User: A phenylalanine flanked by a proline stands out in a loop of this target, the response regulator receiver domain-containing protein from Pedobacter. How does a 68-residue minibinder fit around it?

Target: MELKKILVIDTEIHMLNLLGVILKGRYDLSMQSGPVEAMQWLHKGNMPDIIISEINMPYMSGSELISNLKISGLYRHIPIIVLSGIKDLSTQISAIPFKVDAYFSKPFNPLDLEMAMSNILASHAVN

Starting binder: MKFSDMSEEEQDELVSNVASKTFKSMLKEAGEDDEDSEENQELLETYKKIIREGLENPDVDIDLDELL

Co-folded model of the target and the binder:
């Protein structure tokens, strides 16, 4: 059985290292340090089962990234989890005109992240 | 060097350092929350547990030098 593919987008090396340590044994991870690199990875024809993304990033905000994905017929169905340290994350998420599947404020509980991922993957495996 | 090749003391130090560096980075991003709070200390212990479990998994191919 092929591992589920997760695209992780965060500019912080410590965050990428953490997610690598806790997720690589269970998932096929692609870790990208910014939104441009993430879009390049997608444009090469890669299709992740979940995107885990920060929204406070230089040059292109994560909300702009999420909007670009959600208007795309090719990518708009990919579930998105947001991990971010920005103040008032719930308010920032509600301002995005598209649905994200879960969000967590940093510092987050990694058990909650793992539960959200498992729930998303279980719901998509059925329909 | 593999995580399993490290002494128990070296393993504990690596796990603690990775957890602490990551947690401090997240607090800094969030605007300098107090790491010493009881809630944050419990969360930090959760990070240490999860990090150790990940590093003990032989299928995890991570360069330990990048964590240090």
């Amino acid at each position: 059985m092929e591992l589920k593919k997760i695209l992780v987008i965060d500019t912080e090396i410590h965050m990428l290292n953490l997610l690598g340590v806790i997720l690589k044994g269970r998932y096929d991870l692609s870790m990208q340090s910014g939104p441009v690199e993430a879009m390049q990875w997608l444009h090469k024809g890669n299709m992740p089962d979940i995107i885990i993304s920060e929204i406070n990033m230089p040059y292109m905000s994560g909300s702009e990234l999420i909007s670009n994905l959600k208007i795309s017929g090719l990518y708009r169905h990919i579930p998105i989890i947001v991990l971010s340290g920005i103040k008032d994350l719930s308010t920032q998420i509600s301002a995005i005109p598209f649905k994200v599947d879960a969000y967590f404020s940093k510092p987050f509980n990694p058990l909650d992240l793992e539960m959200a991922m498992s729930n998303i993957l279980a719901s998509h495996a059925v329909n | 060097m593999k995580f399993s090749d490290m002494s128990e003391e070296e393993q504990d130090e690596l796990v603690s350092n990775v957890a602490s560096k990551t947690f401090k980075s997240m607090l800094k991003e969030a605007g300098e929350d107090d790491e010493d709070s009881e809630e944050n200390q419990e969360l930090l212990e959760t990070y240490k547990k999860i990090i150790r479990e990940g590093l003990e998994n032989p299928d995890v191919d991570i360069d330990l030098d990048e964590l240090l």

Reply: The binder's two helices meet that loop, around target Phe108, and the target helix carrying Leu18 and Val21. Every structure and binding effect here is computed, not measured. Each candidate is compared with the incumbent, the best design so far.

User: The first candidate pairs binder substitutions Phe23→Leu and Leu55→Lys. Phe23 rests on target Pro107, and Leu55 on target Val21. Is predicted binding worse or better?

Reply: Worse. Leu23 still reaches Pro107, but Lys55 finds no lasting partner, and the binder loses its hold on target Leu111. Giving up a hydrophobic contact may be the cost, though neither substitution is tested alone. The starting design stays.

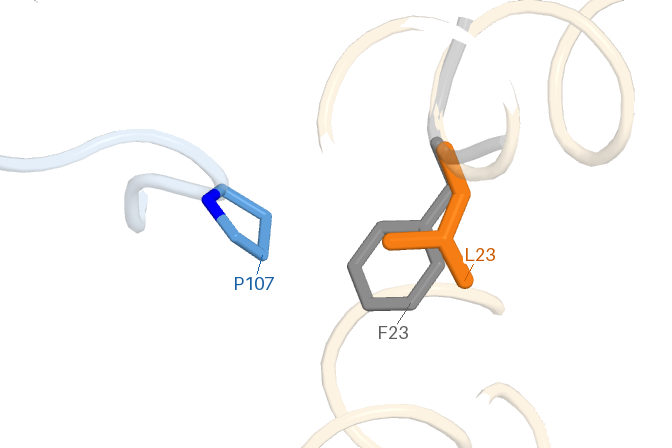
Phe23→Leu beside target Pro107, with the old side chain gray, the new one orange and target residues blue. In every panel, a dashed line is a polar contact in that particular model; the text goes by what most predictions agree on, which may be fewer bonds.

User: Binder Glu29 forms a salt bridge with target Lys106 and a hydrogen bond to the target's Gly85 backbone, despite lying near target Glu54. What's the predicted verdict on Glu29→Arg?

Reply: Unfavorable: weaker binding. Arg29 pairs with target Glu12 instead, loses the Gly85 bond and brings positive charge close to Lys106. The new salt bridge apparently cannot repay those losses.

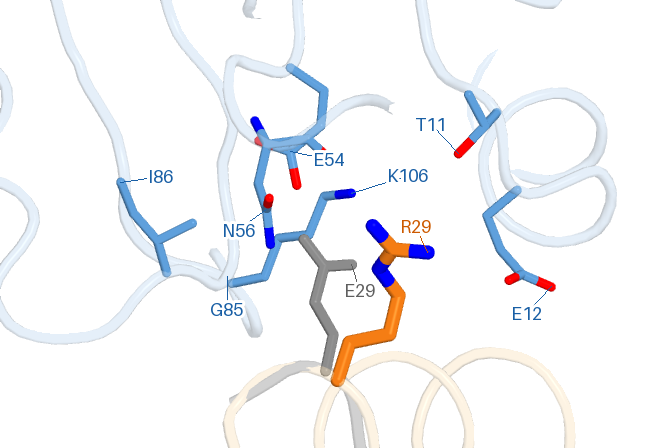
Glu29→Arg among target Glu12, Glu54, Gly85 and Lys106.

User: Binder Ser25 lies against target His14. Tell me what Ser25→Phe does to predicted affinity.

Reply: Leaves it about unchanged. Phe25 also meets His14, while binder Ile50 slips off target Leu111. The ring seems to bring no net benefit, so serine stays.

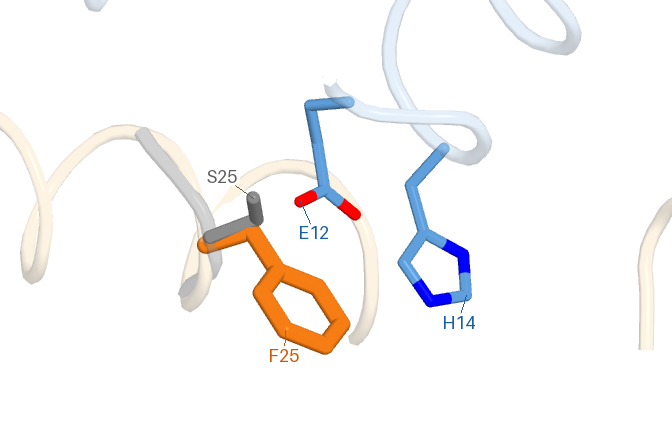
Ser25→Phe near target Glu12 and His14.

User: Binder Leu27 touches target Pro107. Is modelled binding worse or better with Leu27→Ile?

Reply: Neither; essentially unchanged. Ile27 makes the same contact, suggesting that either hydrophobic shape suits the proline ring. The incumbent keeps leucine.

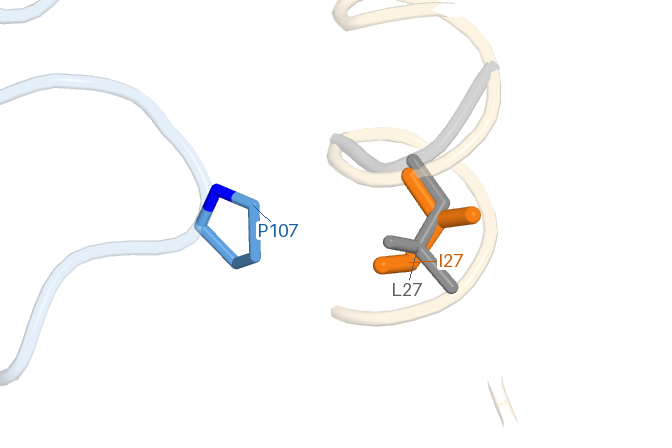
Leu27→Ile against target Pro107.

User: Binder Met26 nestles among target Met15, Lys106, Pro107 and Phe108. What's the computed verdict on Met26→Gln?

Reply: Favorable: stronger binding. Gln26 keeps those neighbors and adds a hydrogen bond to the Phe108 backbone. Glutamine is similar to methionine in length, so its amide probably satisfies a backbone group without spoiling the fit. Binder Tyr47 also gains contact with target Leu18. This candidate becomes the incumbent.

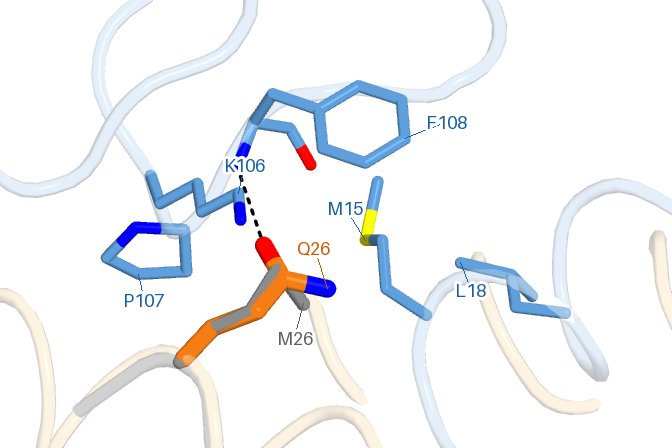
Met26→Gln amid target Met15, Leu18, Lys106, Pro107 and Phe108.

User: Binder Lys21 leans on target His14, and Ile62, in a binder loop, on target Gly20 and Val21. Tell me what Lys21→Arg with Ile62→His does to expected affinity.

Reply: Raises it. Arg21 stays against His14, and His62 keeps Val21 while leaving Gly20. These contacts offer no clear explanation, and neither substitution can take sole credit. Both carry forward.

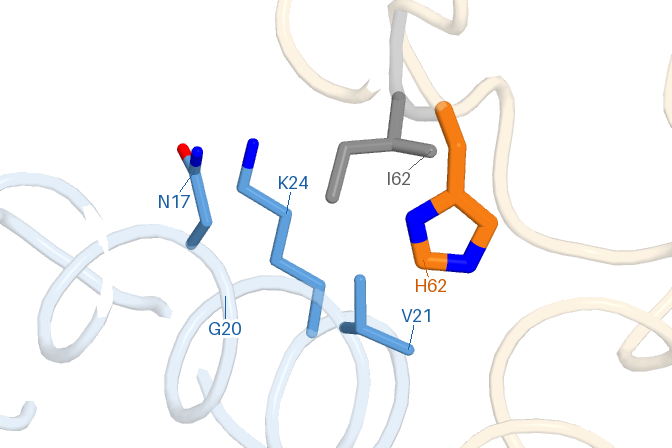
Ile62→His near target Asn17, Gly20, Val21 and Lys24.

User: Tyr47, on the binder's second helix, touches target Leu18 and Pro110 and hydrogen-bonds to the Phe108 backbone. Is predicted binding worse or better with Tyr47→Val?

Reply: Worse. Val47 retains only Pro110. It is too short to span the site and has no hydroxyl to offer the backbone, which probably explains the decline.

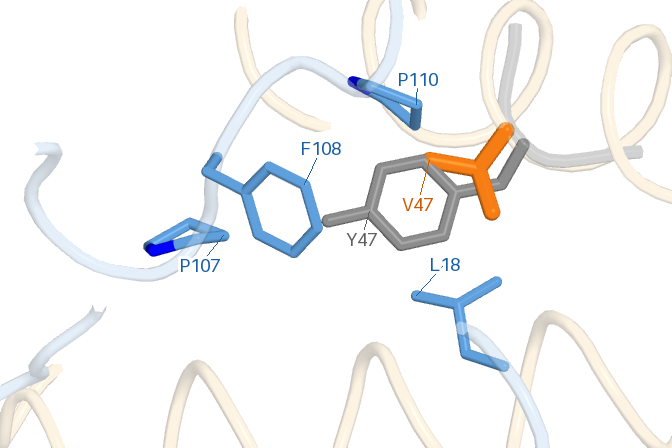
Tyr47→Val beside target Leu18, Pro107, Phe108 and Pro110.

User: Back to binder Glu29, which engages target Gly85 and Lys106 close to Glu54. What's the modelled verdict on Glu29→Leu?

Reply: Unfavorable: weaker binding. Leu29 only grazes Gly85 and Lys106. Removing the negative charge near Glu54 also removes the salt bridge and hydrogen bond, which appear to matter more.

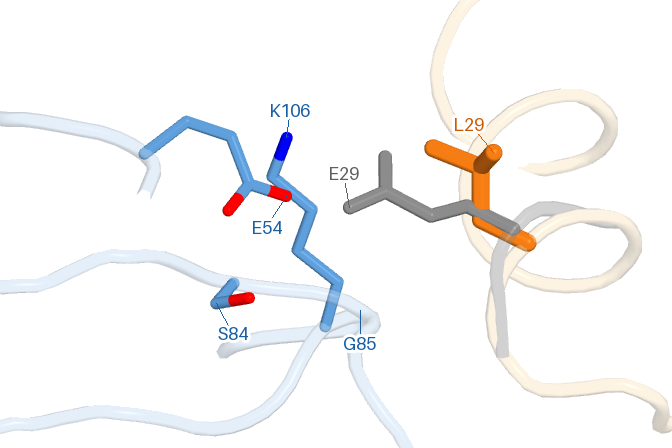
Glu29→Leu among target Glu54, Ser84, Gly85 and Lys106.

User: Leu67, near the binder's end, covers target Asn17 and Val21. Tell me what Leu67→Gln does to predicted affinity.

Reply: Lowers it. Gln67 just brushes Asn17 and lets go of Val21. A polar amide is probably a poor cover for the valine's hydrophobic surface.

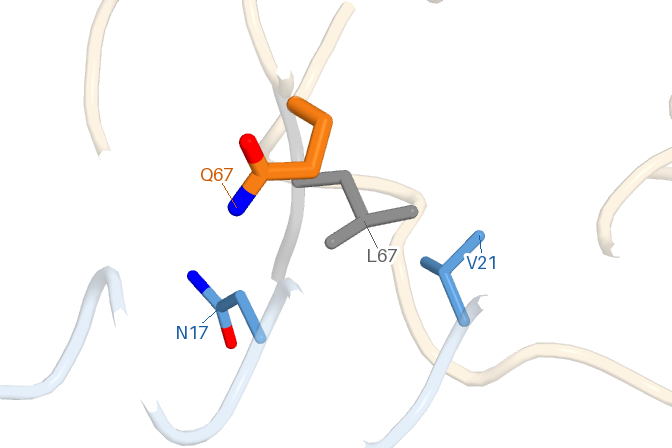
Leu67→Gln beside target Asn17 and Val21.

User: Binder Thr22 contacts target His14 and Leu18 and hydrogen-bonds to the His14 backbone. Binder Ile50 meets target Ile22 and Pro110. Is computed binding worse or better with Thr22→Ala plus Ile50→Leu?

Reply: Better. Ala22 keeps only Leu18, while Leu50 holds Ile22 and Pro110 and also reaches target Leu111. Fuller coverage of that hydrophobic patch may outweigh the lost hydrogen bond, but the two effects cannot be separated. Both substitutions join the incumbent.

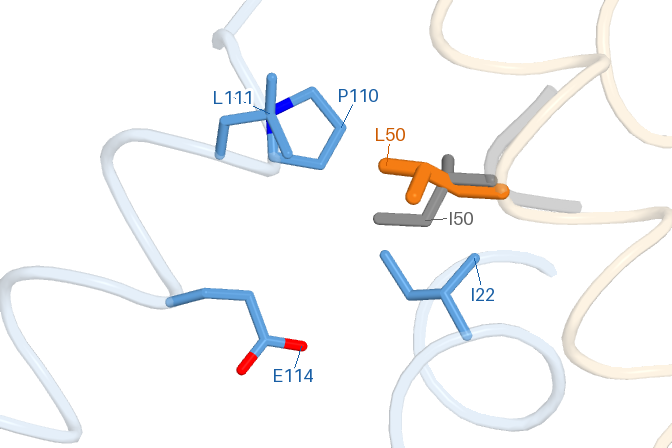
Ile50→Leu near target Ile22, Pro110, Leu111 and Glu114.

User: Binder Ala30 skims target Gly85 and Lys106, the residues Glu29 bonds with. What's the predicted verdict on Glu29→Leu together with Ala30→Arg?

Reply: Unfavorable: weaker binding. Arg30 reaches target Pro107, but Leu29 makes only glancing contacts. As with leucine alone, losing the glutamate's polar bonds is a likely cause, and the arginine does not rescue it.

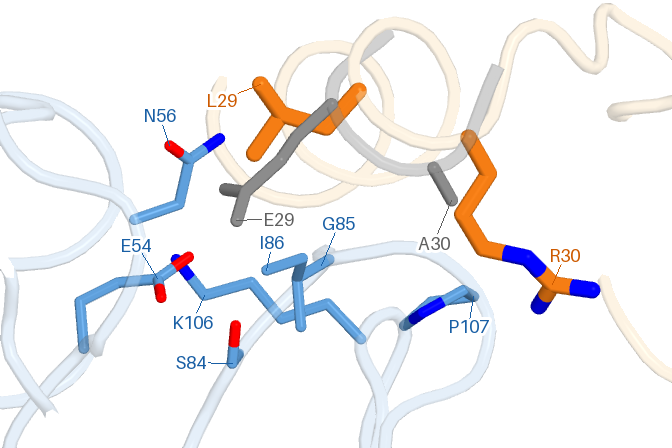
Glu29→Leu and Ala30→Arg near target Glu54, Gly85, Lys106 and Pro107.

User: Binder Gln26 sits among target Met15, Lys106, Pro107 and Phe108, bonded to the Phe108 backbone. Tell me what Gln26→Lys does to expected affinity.

Reply: Lowers it sharply. The binder shifts to a different pose, with Lys26 against target Val21 and Ile22 and salt-bridged to target Glu114. Binder Glu29 loses Gly85 too. The original pocket, bordered by Lys106, probably accommodates a positive charge poorly.

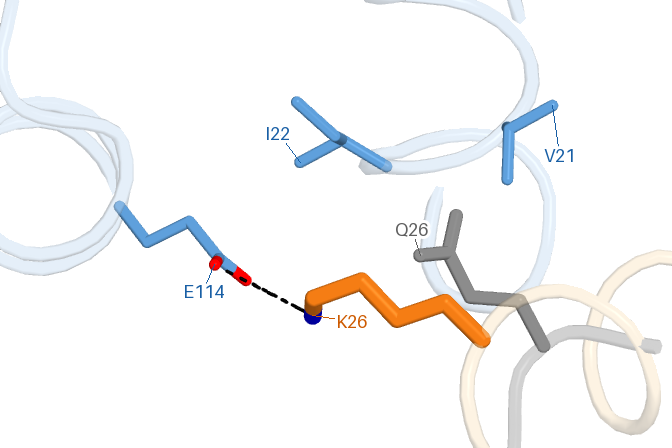
Gln26→Lys near target Val21, Ile22 and Glu114, with the old binder laid onto the new pose.

User: Binder Lys49 and Asn57 have no consistent contact with the target. Is modelled binding worse or better with Lys49→Arg and Asn57→Asp?

Reply: Neither; about the same. Arg49 comes lightly against target Leu111, and Asp57 against target Gly25. Both seem too peripheral to matter much, and neither is kept.

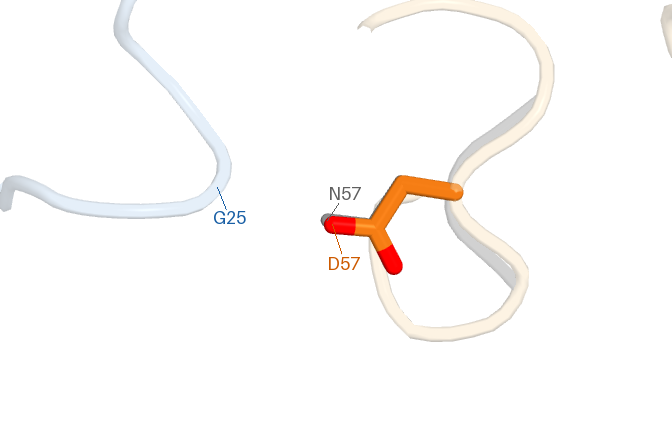
Asn57→Asp beside target Gly25.

User: Binder Ala30 lies at the fringe of target Gly85 and Lys106, and Leu55 rests on target Val21. What's the computed verdict on Ala30→Tyr with Leu55→Phe?

Reply: Unfavorable: weaker binding. Tyr30 meets target Gly85 and Lys87, and Phe55 stays on Val21. However, binder Glu29 fits less closely against Lys106, and binder Leu67 leaves Val21. Either ring may be crowding out a useful neighbor.

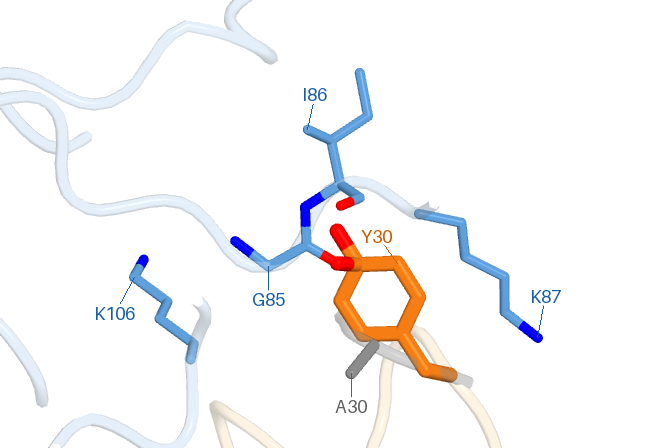
Ala30→Tyr among target Gly85, Ile86, Lys87 and Lys106.

User: Binder Gln26 occupies the pocket between target Met15 and Phe108, and Thr46 touches target Leu111. Tell me what Gln26→Tyr plus Thr46→Leu does to predicted affinity.

Reply: Lowers it greatly. Leu46 keeps Leu111, but Tyr26 retains only target Lys106 and Pro107, losing Met15 and the Phe108 bond. Binder Glu29 also loses its salt bridge and hydrogen bond. That points toward the tyrosine, though this pair alone cannot settle it.

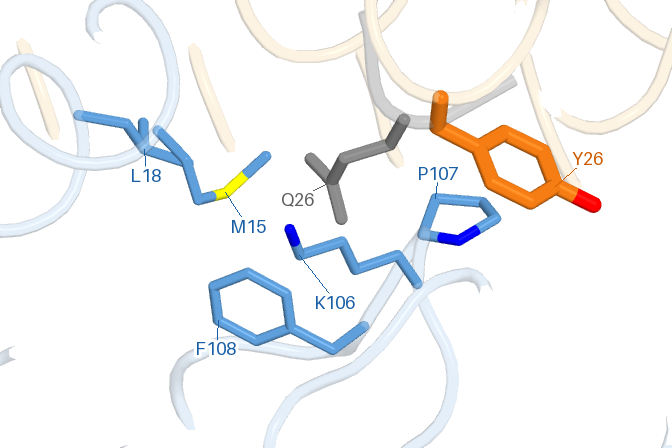
Gln26→Tyr near target Met15, Leu18, Lys106, Pro107 and Phe108.

User: Take Gln26→Tyr alone, replacing the same pocket contacts and bond to target Phe108. Is predicted binding worse or better?

Reply: Far worse, so the tyrosine is enough to cause a large drop. Again it meets only Lys106 and Pro107. Binder Leu27 loses Pro107, and Glu29 loses its bond to Gly85. The rigid ring probably cannot settle into the pocket and displaces this stretch of helix.

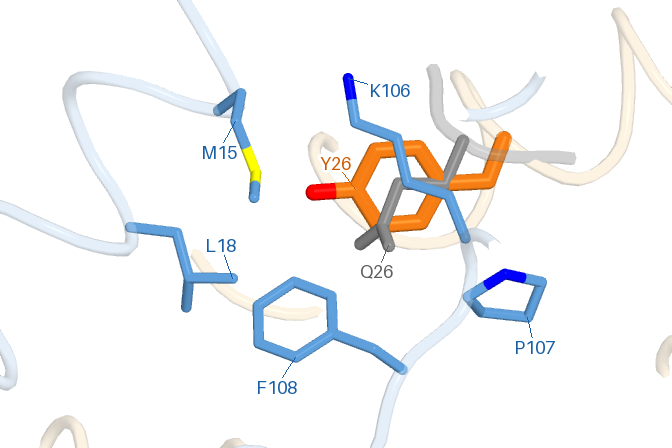
Gln26→Tyr alone, beside target Met15, Lys106, Pro107 and Phe108.

User: Binder Ala30 makes faint contact with target Gly85 and Lys106, while Leu67 covers target Asn17 and Val21. What's the modelled verdict on Ala30→Leu with Leu67→Met?

Reply: Unfavorable: weaker binding. Leu30 only skirts Gly85, Lys106 and target Pro107, and Met67 keeps Val21 but loses Asn17. The added bulk seems to buy little while the tail covers less, though either substitution could be responsible.

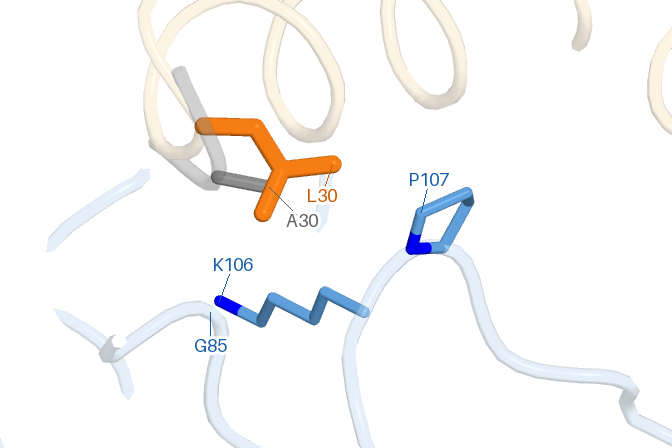
Ala30→Leu near target Gly85, Lys106 and Pro107.

User: Which design comes out best overall?

Reply: The incumbent carrying Lys21→Arg, Thr22→Ala, Met26→Gln, Ile50→Leu and Ile62→His. It is predicted to bind far better than the starting design, with a confidently modelled interface.

Final binder: MKFSDMSEEEQDELVSNVASRAFKSQLKEAGEDDEDSEENQELLETYKKLIREGLENPDVDHDLDELL

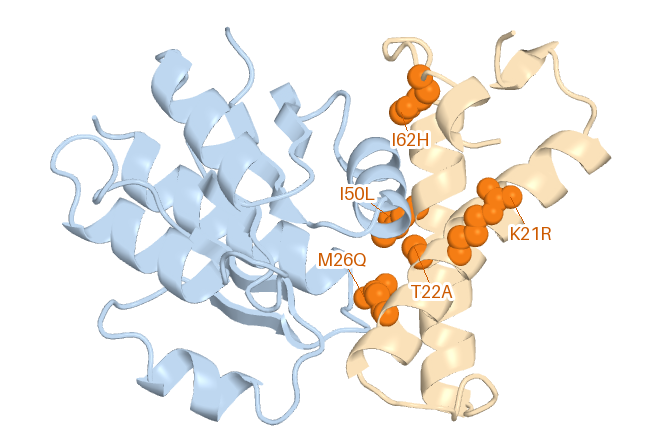
The final complex, with the target pale blue, the binder pale orange and side chains that differ from the start as orange spheres.

User: What does this target want from a binder?

Reply: The predictions favor polar anchors set among hydrophobic contacts. Binder Gln26 and Tyr47 both hydrogen-bond to the target's Phe108 backbone while filling the space around it. Position 26 does best with a slender, neutral amide, and position 47 with a long aromatic side chain bearing a hydroxyl. Position 29 favors glutamate, which engages target Lys106 and Gly85 despite nearby Glu54.

Around these anchors, the favored design covers target Pro107 with binder Phe23, Leu27 and Leu43, and target Ile22, Pro110 and Leu111 with binder Leu50. Binder Ile51, Leu55 and Leu67 cover target Val21. Support for Arg21, Ala22, Leu50 and His62 comes only from paired substitutions.

The predictions argue most strongly against lysine or tyrosine at binder position 26. They also disfavor arginine or leucine at 29, valine at 47 and glutamine at 67. Every candidate that enlarges Ala30 or replaces Leu55 fares worse, but always alongside another substitution, so keeping those two is a more tentative preference.